The target is lipid-A-disaccharide synthase from Bacillota.

Target sequence: MKKVSILLVGGIRDEKAAKIIQNLKSGLSQREINADVQFVNTYKTQDLSIFEDKMDMVVTAGTAAIQTKLPVIQGLCLLYPWMGMDKLYQDIEKNIK

Starting minibinder sequence: SRAFRRLIRAVIRLTNAITGTDADEEEEDEAVDYFDRKYEEEGRSPEAVLREILRRLLRYLFQ

Folding the sequences together gives this model.
């Protein structure tokens, strides 16, 4: 099972983020990926540099532009389950070291 | 276009209601922007974008 560290970034409430994290980890686990996911609220934190040496990629819960050296993956589907998750999983898989 | 954005918003609101998705106005604006950009960037017709939304909804409901 592959292991990844994902920084979930968005302007969403903590309780919504928790549900999103559970769903994301579950879906990745079914694709044999063990994800460690940390949430950062962009309204509270603007500087992501402290995470850049600890995390593999950023996944956005929204369309906000994020300045970081990490790969940034659009995760709008995390807010809208009907949009489909397959592309997100594929994008995540592409960025596993 | 403004008429297209209003149409997309109405379709998204209906889709959210059908799927039980709870979204505020800012989240709706983000979804509208996403599909509006697919229309502009990919040169897709309005019908193609609306068909895509419907296709995703049906996949979600019947998977």
């Amino acid at each position: 099972m592959k292991k990844v560290s994902i920084l979930l970034v968005g302007g969403i409430r903590d309780e919504k983020a928790a549900k999103i994290i559970q769903n994301l980890k579950s879906g990745l686990s079914q694709r044999e990926i063990n994800a460690d996911v940390q949430f950062v609220n962009t309204y509270k934190t603007q500087d992501l540099s402290i995470f850049e040496d600890k995390m593999d990629m950023v996944v956005t819960a929204g369309t906000a532009a994020i300045q970081t050296k990490l790969p940034v993956i659009q995760g709008l589907c995390l807010l809208y389950p009907w949009m489909g998750m397959d592309k997100l999983y594929q994008d995540i898989e592409k960025n596993i070291k | 276009s403004r008429a297209f954005r209003r149409l997309i918003r109405a379709v998204i609101r209906l889709t959210n209601a059908i799927t039980g998705t709870d979204a505020d106005e800012e989240e709706e604006d983000e979804a509208v922007d996403y599909f509006d950009r697919k229309y502009e960037e990919e040169g897709r017709s309005p019908e193609a974008v609306l068909r895509e939304i419907l296709r995703r909804l049906l996949r979600y409901l019947f998977q």

All structures and outcomes described here come from computational prediction, and none from an assay.

## Variant 1: Glu30Lys, Asp36Phe

Glu30Lys and Asp36Phe replace two acidic residues in helix 2 of the binder. Their original contacts are unknown, because the starting design cannot be placed reliably on the target. With these substitutions, the predicted hold of the binder is essentially unchanged. Lys30 lies against target Thr63, while Phe36 finds no lasting partner. The starting design remains the parent sequence, the best design so far, on which the next variant is built.

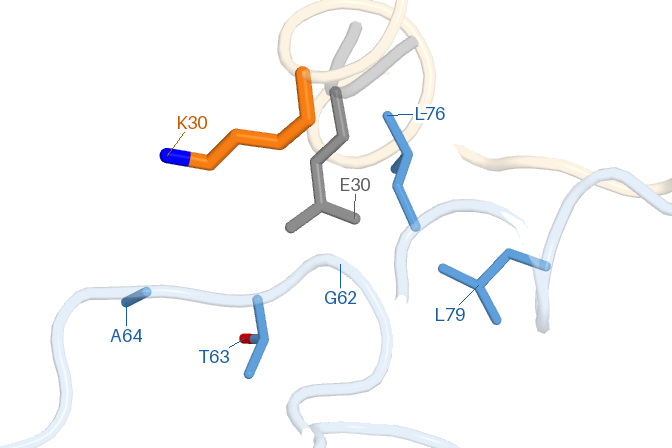
Glu30Lys near target Gly62, Thr63 and Leu76, with the old side chain in gray, the new one in orange and target residues in blue. Throughout, dashed lines are the polar contacts of just the one model drawn; some don't hold up in repeat predictions, and the text doesn't count them.

## Variant 2: Thr15Met, Asn16Val

Thr15Met and Asn16Val make two polar residues of binder helix 1 hydrophobic; neither has known contacts. The predicted effect on binding is detrimental, and the pair is discarded. The variant also lacks a dependable placement, so contacts cannot explain the decline.

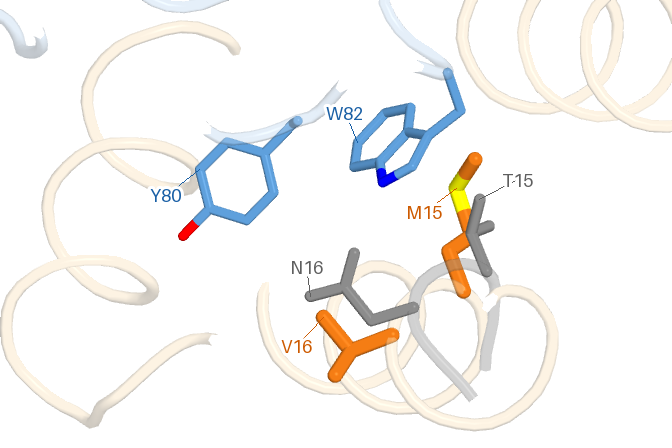
Thr15Met and Asn16Val beside target Tyr80 and Trp82.

## Variant 3: Thr15Val, Thr21Trp

Thr15Val removes a hydroxyl from helix 1, and Thr21Trp puts a large ring in the following loop. Neither threonine has an assignable partner. Predicted affinity is diminished relative to the parent sequence, which is kept. The binding geometry remains uncertain, and the two effects cannot be separated.

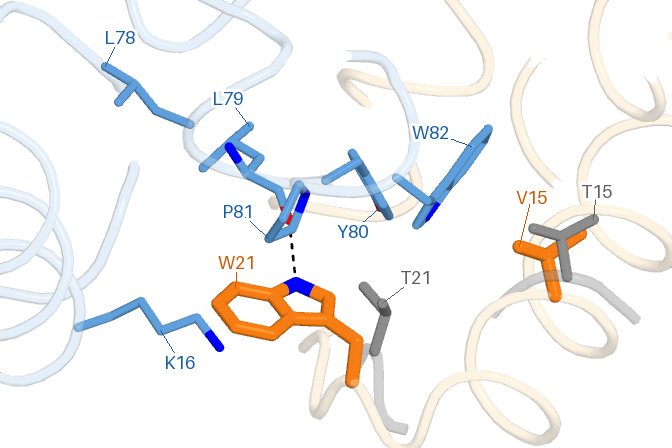
Thr15Val and Thr21Trp with target Lys16 and the stretch from Leu78 to Trp82.

## Variant 4: Ile12Arg, Asp22Tyr, Glu27Trp

Ile12Arg adds a charge to helix 1, while Asp22Tyr in the loop and Glu27Trp in helix 2 exchange acids for aromatics. The original contacts are again undefined. The binder's modelled hold on the target loosens, and none of the three is carried forward. No reliable complex emerges to suggest why.

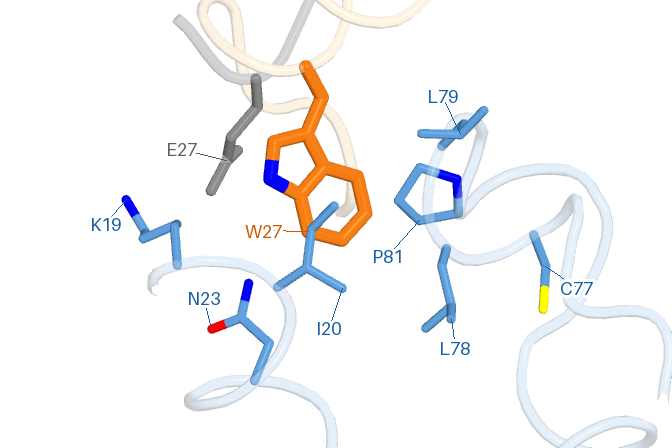
Glu27Trp near target Lys19, Asn23 and Leu78, with the old binder superimposed on the new pose.

## Variant 5: Glu30Leu, Tyr34Phe

Glu30Leu and Tyr34Phe remove a charge and a hydroxyl from successive turns of helix 2, at positions with no established contacts in the parent sequence. The computed effect on binding is favorable, and this variant becomes the parent sequence.

The binder now adopts a defined position, with Leu30 against target Gly62 and Thr63, and Phe34 against target Leu76 and Met83. A likely reason is that a less polar helix face can cover this largely nonpolar patch without the cost of stripping water from polar groups. The gain belongs to the pair, as neither substitution is made alone.

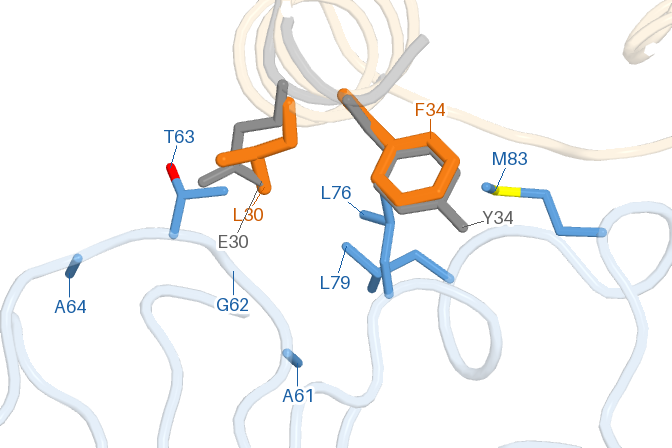
Glu30Leu and Tyr34Phe with target Gly62, Thr63, Leu76 and Met83.

## Variant 6: Thr15Trp, Leu57Phe

Thr15Trp enlarges a helix 1 residue that touches target Trp82, and Leu57Phe alters a helix 3 residue with no persistent contact. Predicted affinity stays about level with that of the parent sequence, which is retained.

The binder nevertheless shifts. Its Trp15 hydrogen-bonds to the backbone of target Leu79 and lies against Tyr80, Pro81 and Trp82, while binder Phe57 reaches target Trp82. Binder Asn16 moves its hydrogen bond from target Trp82 to Tyr80. Binder Ile12 and Thr21 also gain contacts, but Thr19 and Asp22 lose some, so gains and losses may roughly cancel.

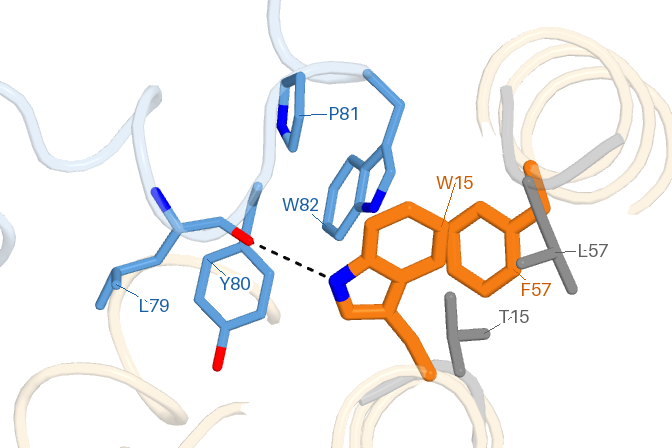
Thr15Trp and Leu57Phe with target Leu79 to Trp82, the old binder being superimposed on the new pose.

## Variant 7: Leu57Phe

Leu57Phe is now made alone, replacing the helix 3 leucine that has no regular partner on the target. The predicted hold weakens, and the substitution is not kept. The binder can no longer be placed with confidence. Comparison with variant 6 suggests that Phe57 is tolerated when Trp15 accompanies it, perhaps because the shifted binder then offers the ring to target Trp82.

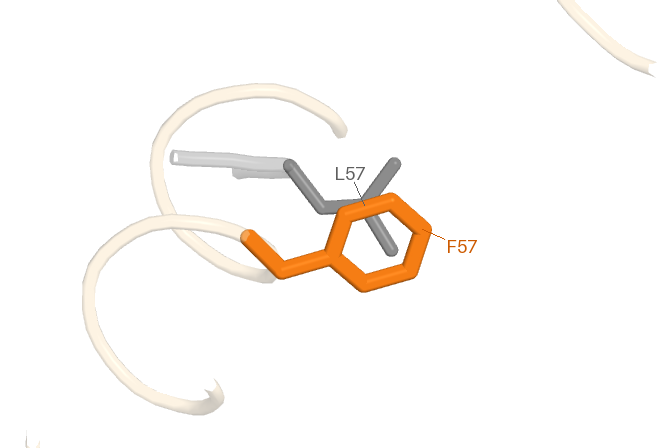
Leu57Phe, with the variant superimposed on the earlier pose and no target residue close enough to draw.

## Variant 8: Thr15Trp, Ala31Gly, Tyr60Ser

Thr15Trp is combined with Ala31Gly in helix 2 and Tyr60Ser in helix 3. In the parent sequence, Thr15 touches target Trp82, Ala31 touches target Tyr80, and Tyr60 rests on target Pro81 and Trp82. The effect on predicted binding is unfavorable, and the variant is set aside. Its placement is uncertain. Trimming two contacting side chains may be responsible, but no single substitution can be blamed.

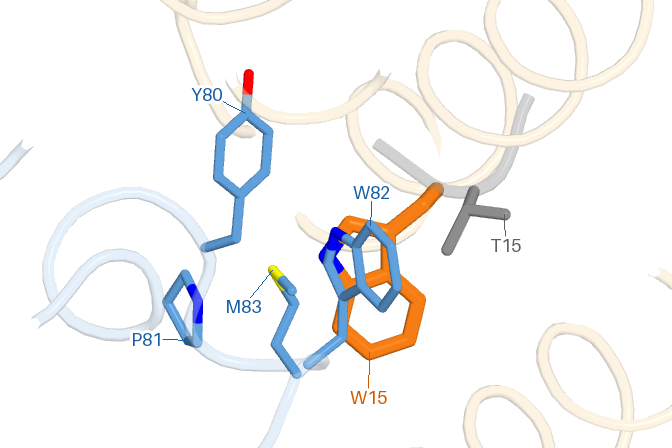
Thr15Trp near target Tyr80 to Met83, with the variant superimposed on the earlier pose.

## Variant 9: Leu30Lys

Leu30Lys puts a positive charge where binder helix 2 meets target Gly62 and Thr63. Computed affinity falls below that of the parent sequence, so leucine stays. The defined binding geometry is lost as well. Lysine can reach target Thr63, as variant 1 shows, but a branched, uncharged side chain appears to suit this surface better.

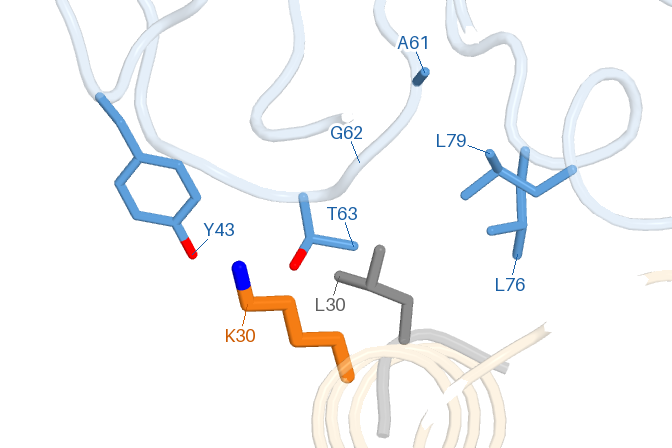
Leu30Lys near target Gly62, Thr63 and Leu76, with the variant superimposed on the earlier pose.

## Variant 10: Asn16Asp, Leu30Glu

Asn16Asp and Leu30Glu introduce two acids. Binder Asn16 lies against target Tyr80 and hydrogen-bonds to Trp82, while binder Leu30 covers target Gly62 and Thr63. The hold on the target is predicted to loosen, and both substitutions are dropped. No dependable complex results. Either carboxylate could be costly to bury, and aspartate also lacks the hydrogen-bond donor of the asparagine side chain.

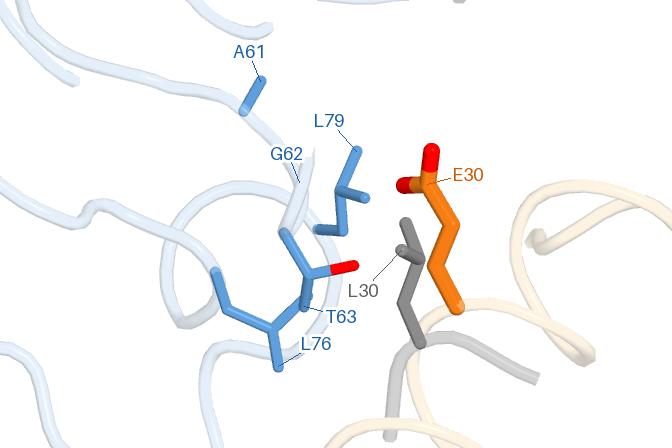
Leu30Glu with target Ala61 to Thr63, Leu76 and Leu79.

## Variant 11: Phe35Leu, Arg56His

Phe35Leu in helix 2 and Arg56His in helix 3 shorten two residues that both contact target Trp82 and Met83. Binder Arg56 also hydrogen-bonds to the backbone of that methionine. The modelled effect on binding is detrimental, and the parent sequence stands. The variant has no settled position, plausibly because one or both shorter side chains fail to reach the target.

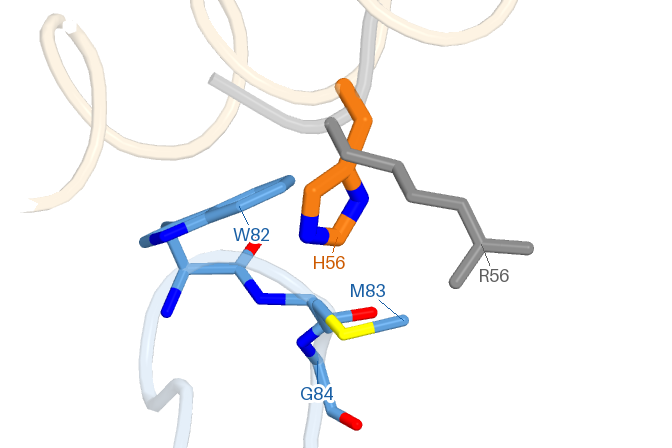
Arg56His near target Trp82, Met83 and Gly84, with the variant superimposed on the earlier pose.

## Variant 12: Glu26Asp, Phe34Tyr

In helix 2, Glu26Asp shortens a residue that only grazes target Gly11 and Tyr43, and Phe34Tyr restores a hydroxyl to the ring lying on target Leu76 and Met83. Expected affinity is reduced relative to the parent sequence, and neither change is kept. The placement becomes unreliable. A hydroxyl beside these nonpolar target residues may be unfavorable, consistent with variant 5, although Glu26Asp could contribute.

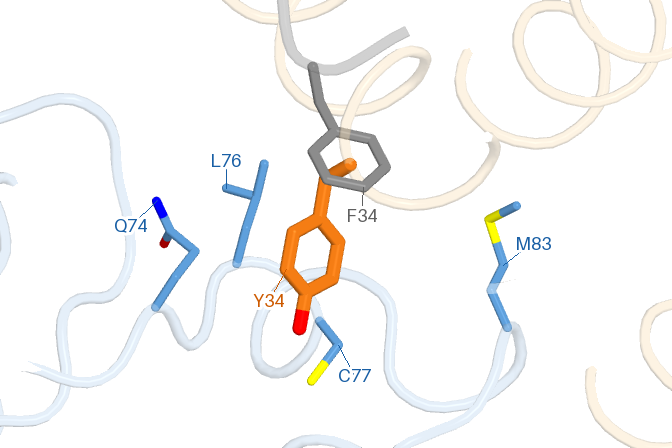
Phe34Tyr with target Gln74, Leu76, Cys77 and Met83.

## Variant 13: Glu25Asp, Leu30Lys, Ala31Gly

Glu25Asp, Leu30Lys and Ala31Gly all fall in binder helix 2. Glu25 has no stable contact, whereas Leu30 meets target Gly62 and Thr63, and Ala31 meets target Tyr80. The computed hold slackens, and the variant is rejected. Its contacts cannot be assigned. Leu30Lys is already unfavorable alone and may suffice to explain the result.

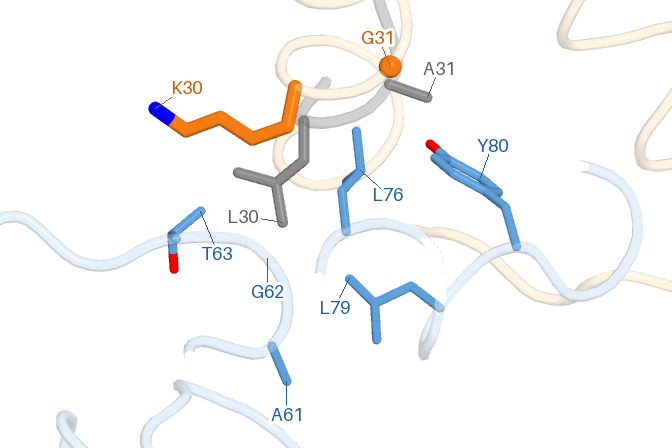
Leu30Lys and Ala31Gly with target Gly62, Thr63, Leu76 and Tyr80.

## Variant 14: Thr15Trp, Arg44Met, Leu57Phe

Thr15Trp and Leu57Phe return, now with Arg44Met in the loop between helices 2 and 3. Of the three original residues, only Thr15 consistently touches the target, at Trp82. The predicted effect on binding is strongly favorable, and this variant becomes the parent sequence.

The binder shifts, with contacts much like those of variant 6. Its Trp15 hydrogen-bonds to the backbone of target Leu79 and covers Tyr80, Pro81 and Trp82, a role suited to an indole, which combines a broad ring with a donor. Binder Phe57 meets target Trp82, and binder Ile12 and Asn16 gain contacts with target Tyr80. A backbone hydrogen bond to target Lys16 passes from binder Asp22 to Thr19.

Only Arg44Met distinguishes this sequence from variant 6, so it makes the difference in this background. Yet Met44 has no lasting contact with the target, and the interface does not readily explain the size of the gain. An influence on the binder's own fold or charge is possible.

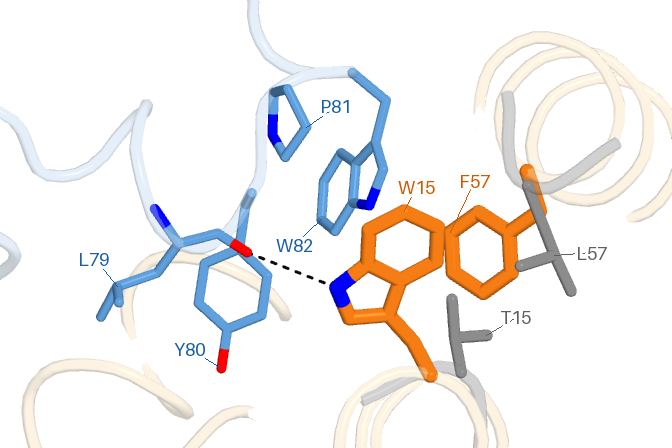
Thr15Trp and Leu57Phe beside target Leu79, Tyr80, Pro81 and Trp82, with the old binder superimposed on the new pose.

## Variant 15: Asp36Phe, Tyr60Ser

Asp36Phe changes a helix 2 residue without a regular target partner. Tyr60Ser removes a ring that rests on target Pro81 and Trp82, from a residue that hydrogen-bonds to the proline's backbone. Predicted affinity is greatly diminished, and the parent sequence is kept.

Ser60 retains only the contact with target Trp82. Elsewhere, binder Trp15, Thr19 and Thr21 lose interactions with target Pro81, Lys16 and Leu79, respectively. This wider loosening may account for the decline, but either substitution could cause it.

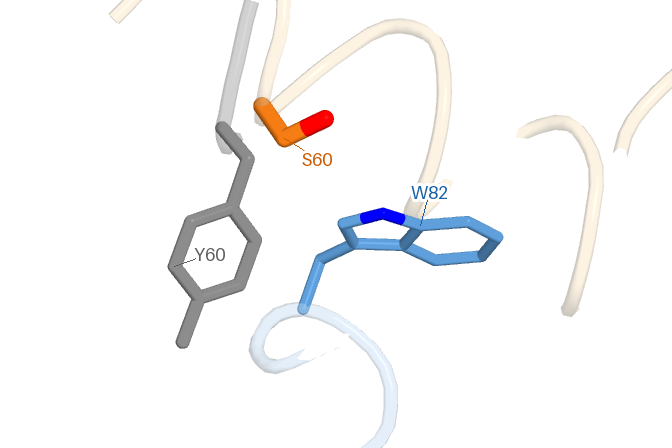
Tyr60Ser near target Trp82, with the old binder superimposed on the new pose.

## Variant 16: Ala31Gly

Ala31Gly, now alone, deletes the methyl group that binder helix 2 presents to target Tyr80. The modelled hold loosens sharply, so alanine is retained. The binder no longer has a reliable position. The methyl probably fills a small space against the aromatic ring, and glycine may also destabilize the helix by making its backbone more flexible.

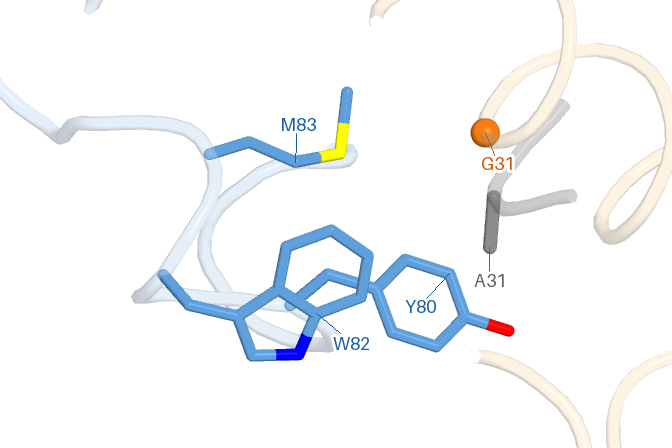
Ala31Gly with target Tyr80, Trp82 and Met83.

## Variant 17: Asp24Thr, Tyr60Ser

Asp24Thr, at a loop position with no persistent contact, accompanies Tyr60Ser, which again removes the ring from target Pro81 and Trp82. The effect on computed binding is favorable, and both substitutions enter the parent sequence.

Thr24 gains no steady partner, Ser60 merely brushes target Pro81 and Trp82, and binder Thr21 loses its contact with target Tyr80. The contacts therefore do not explain the improvement. Tyr60 is evidently dispensable here, and the contrast with variant 15 suggests that the accompanying substitution matters.

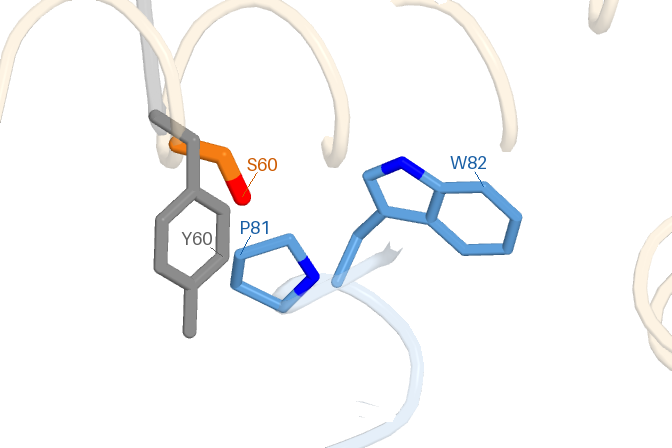
Tyr60Ser beside target Pro81 and Trp82.

## Variant 18: Ile8Leu

Ile8Leu exchanges one isomer for another at a helix 1 position that does not regularly touch the target. Predicted affinity improves, and the variant becomes the parent sequence. Leu8 makes no lasting contact either, so the benefit is probably indirect. Leucine favors helices more than the β-branched isoleucine does, and may fit better within the binder.

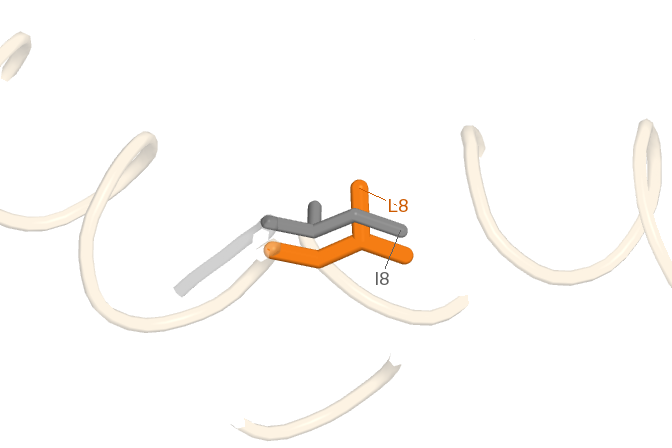
Ile8Leu, with no target residue near enough to draw.

## Variant 19: Phe34Tyr, Met44Glu, Ser60Tyr

Phe34Tyr and Ser60Tyr restore two starting tyrosines, and Met44Glu makes a loop position acidic. In the parent sequence, Phe34 lies on target Trp82 and Met83, Ser60 grazes target Pro81 and Trp82, and Met44 has no stable partner. The predicted hold weakens greatly, and the parent sequence is retained.

Tyr34 keeps only target Met83, Tyr60 touches target Pro81, and Glu44 remains unengaged. The backbone hydrogen bond from binder Thr19 to target Lys16 disappears, as does the salt bridge from binder Asp22 to target Arg13. A hydroxyl at position 34 and a charge at position 44 are both plausible causes given earlier variants, but neither is isolated here.

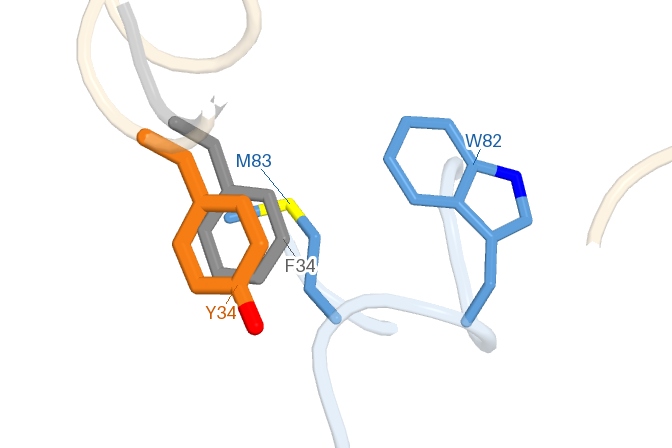
Phe34Tyr with target Trp82 and Met83.

## What the predictions favor

The best design overall is variant 18, which has a confidently modelled interface and is predicted to bind far better than the starting design. It carries Ile8Leu, Thr15Trp, Asp24Thr, Glu30Leu, Tyr34Phe, Arg44Met, Leu57Phe and Tyr60Ser.

Final sequence: SRAFRRLLRAVIRLWNAITGTDATEEEEDLAVDFFDRKYEEEGMSPEAVLREILRRFLRSLFQ

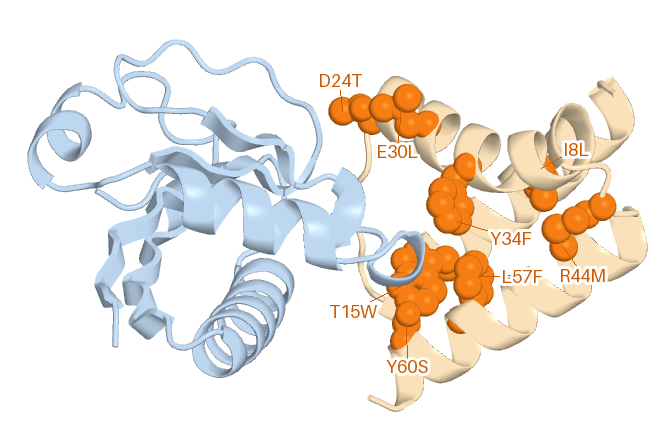
The whole final complex, with the target in pale blue, the binder in pale orange and side chains that differ from the start as orange spheres.

The predictions favor a hydrophobic, aromatic-rich binder surface around target Leu76 and Leu79 to Met83. Target Trp82 is central, contacted by binder Ile12, Trp15, Phe34, Phe35, Arg56 and Phe57. On the binder, position 15 suits a tryptophan that both covers the surface and hydrogen-bonds to the backbone, and phenylalanine at 57 is supported only alongside it. Position 30 favors leucine, which ends up against target Leu76, and position 34 appears to prefer a ring without a hydroxyl. Target Tyr80 is met by a small alanine at binder position 31 and a hydrogen-bonding asparagine at 16.

Polar contacts complete the modelled interface, although none is tested singly. Binder Thr19 and Thr21 hydrogen-bond to target Lys16, binder Gly20 and the acidic Asp22 engage target Arg13, and binder Glu27 hydrogen-bonds to target Thr63. Away from these contacts, the predictions favor binder Leu8 and Met44, and Thr24 together with Ser60.

The clearest things to avoid in the binder are glycine at position 31 and a charged residue in place of Leu30. Combined substitutions also argue, less firmly, against tyrosine at 34, aspartate at 16, and shorter side chains at 35 and 56.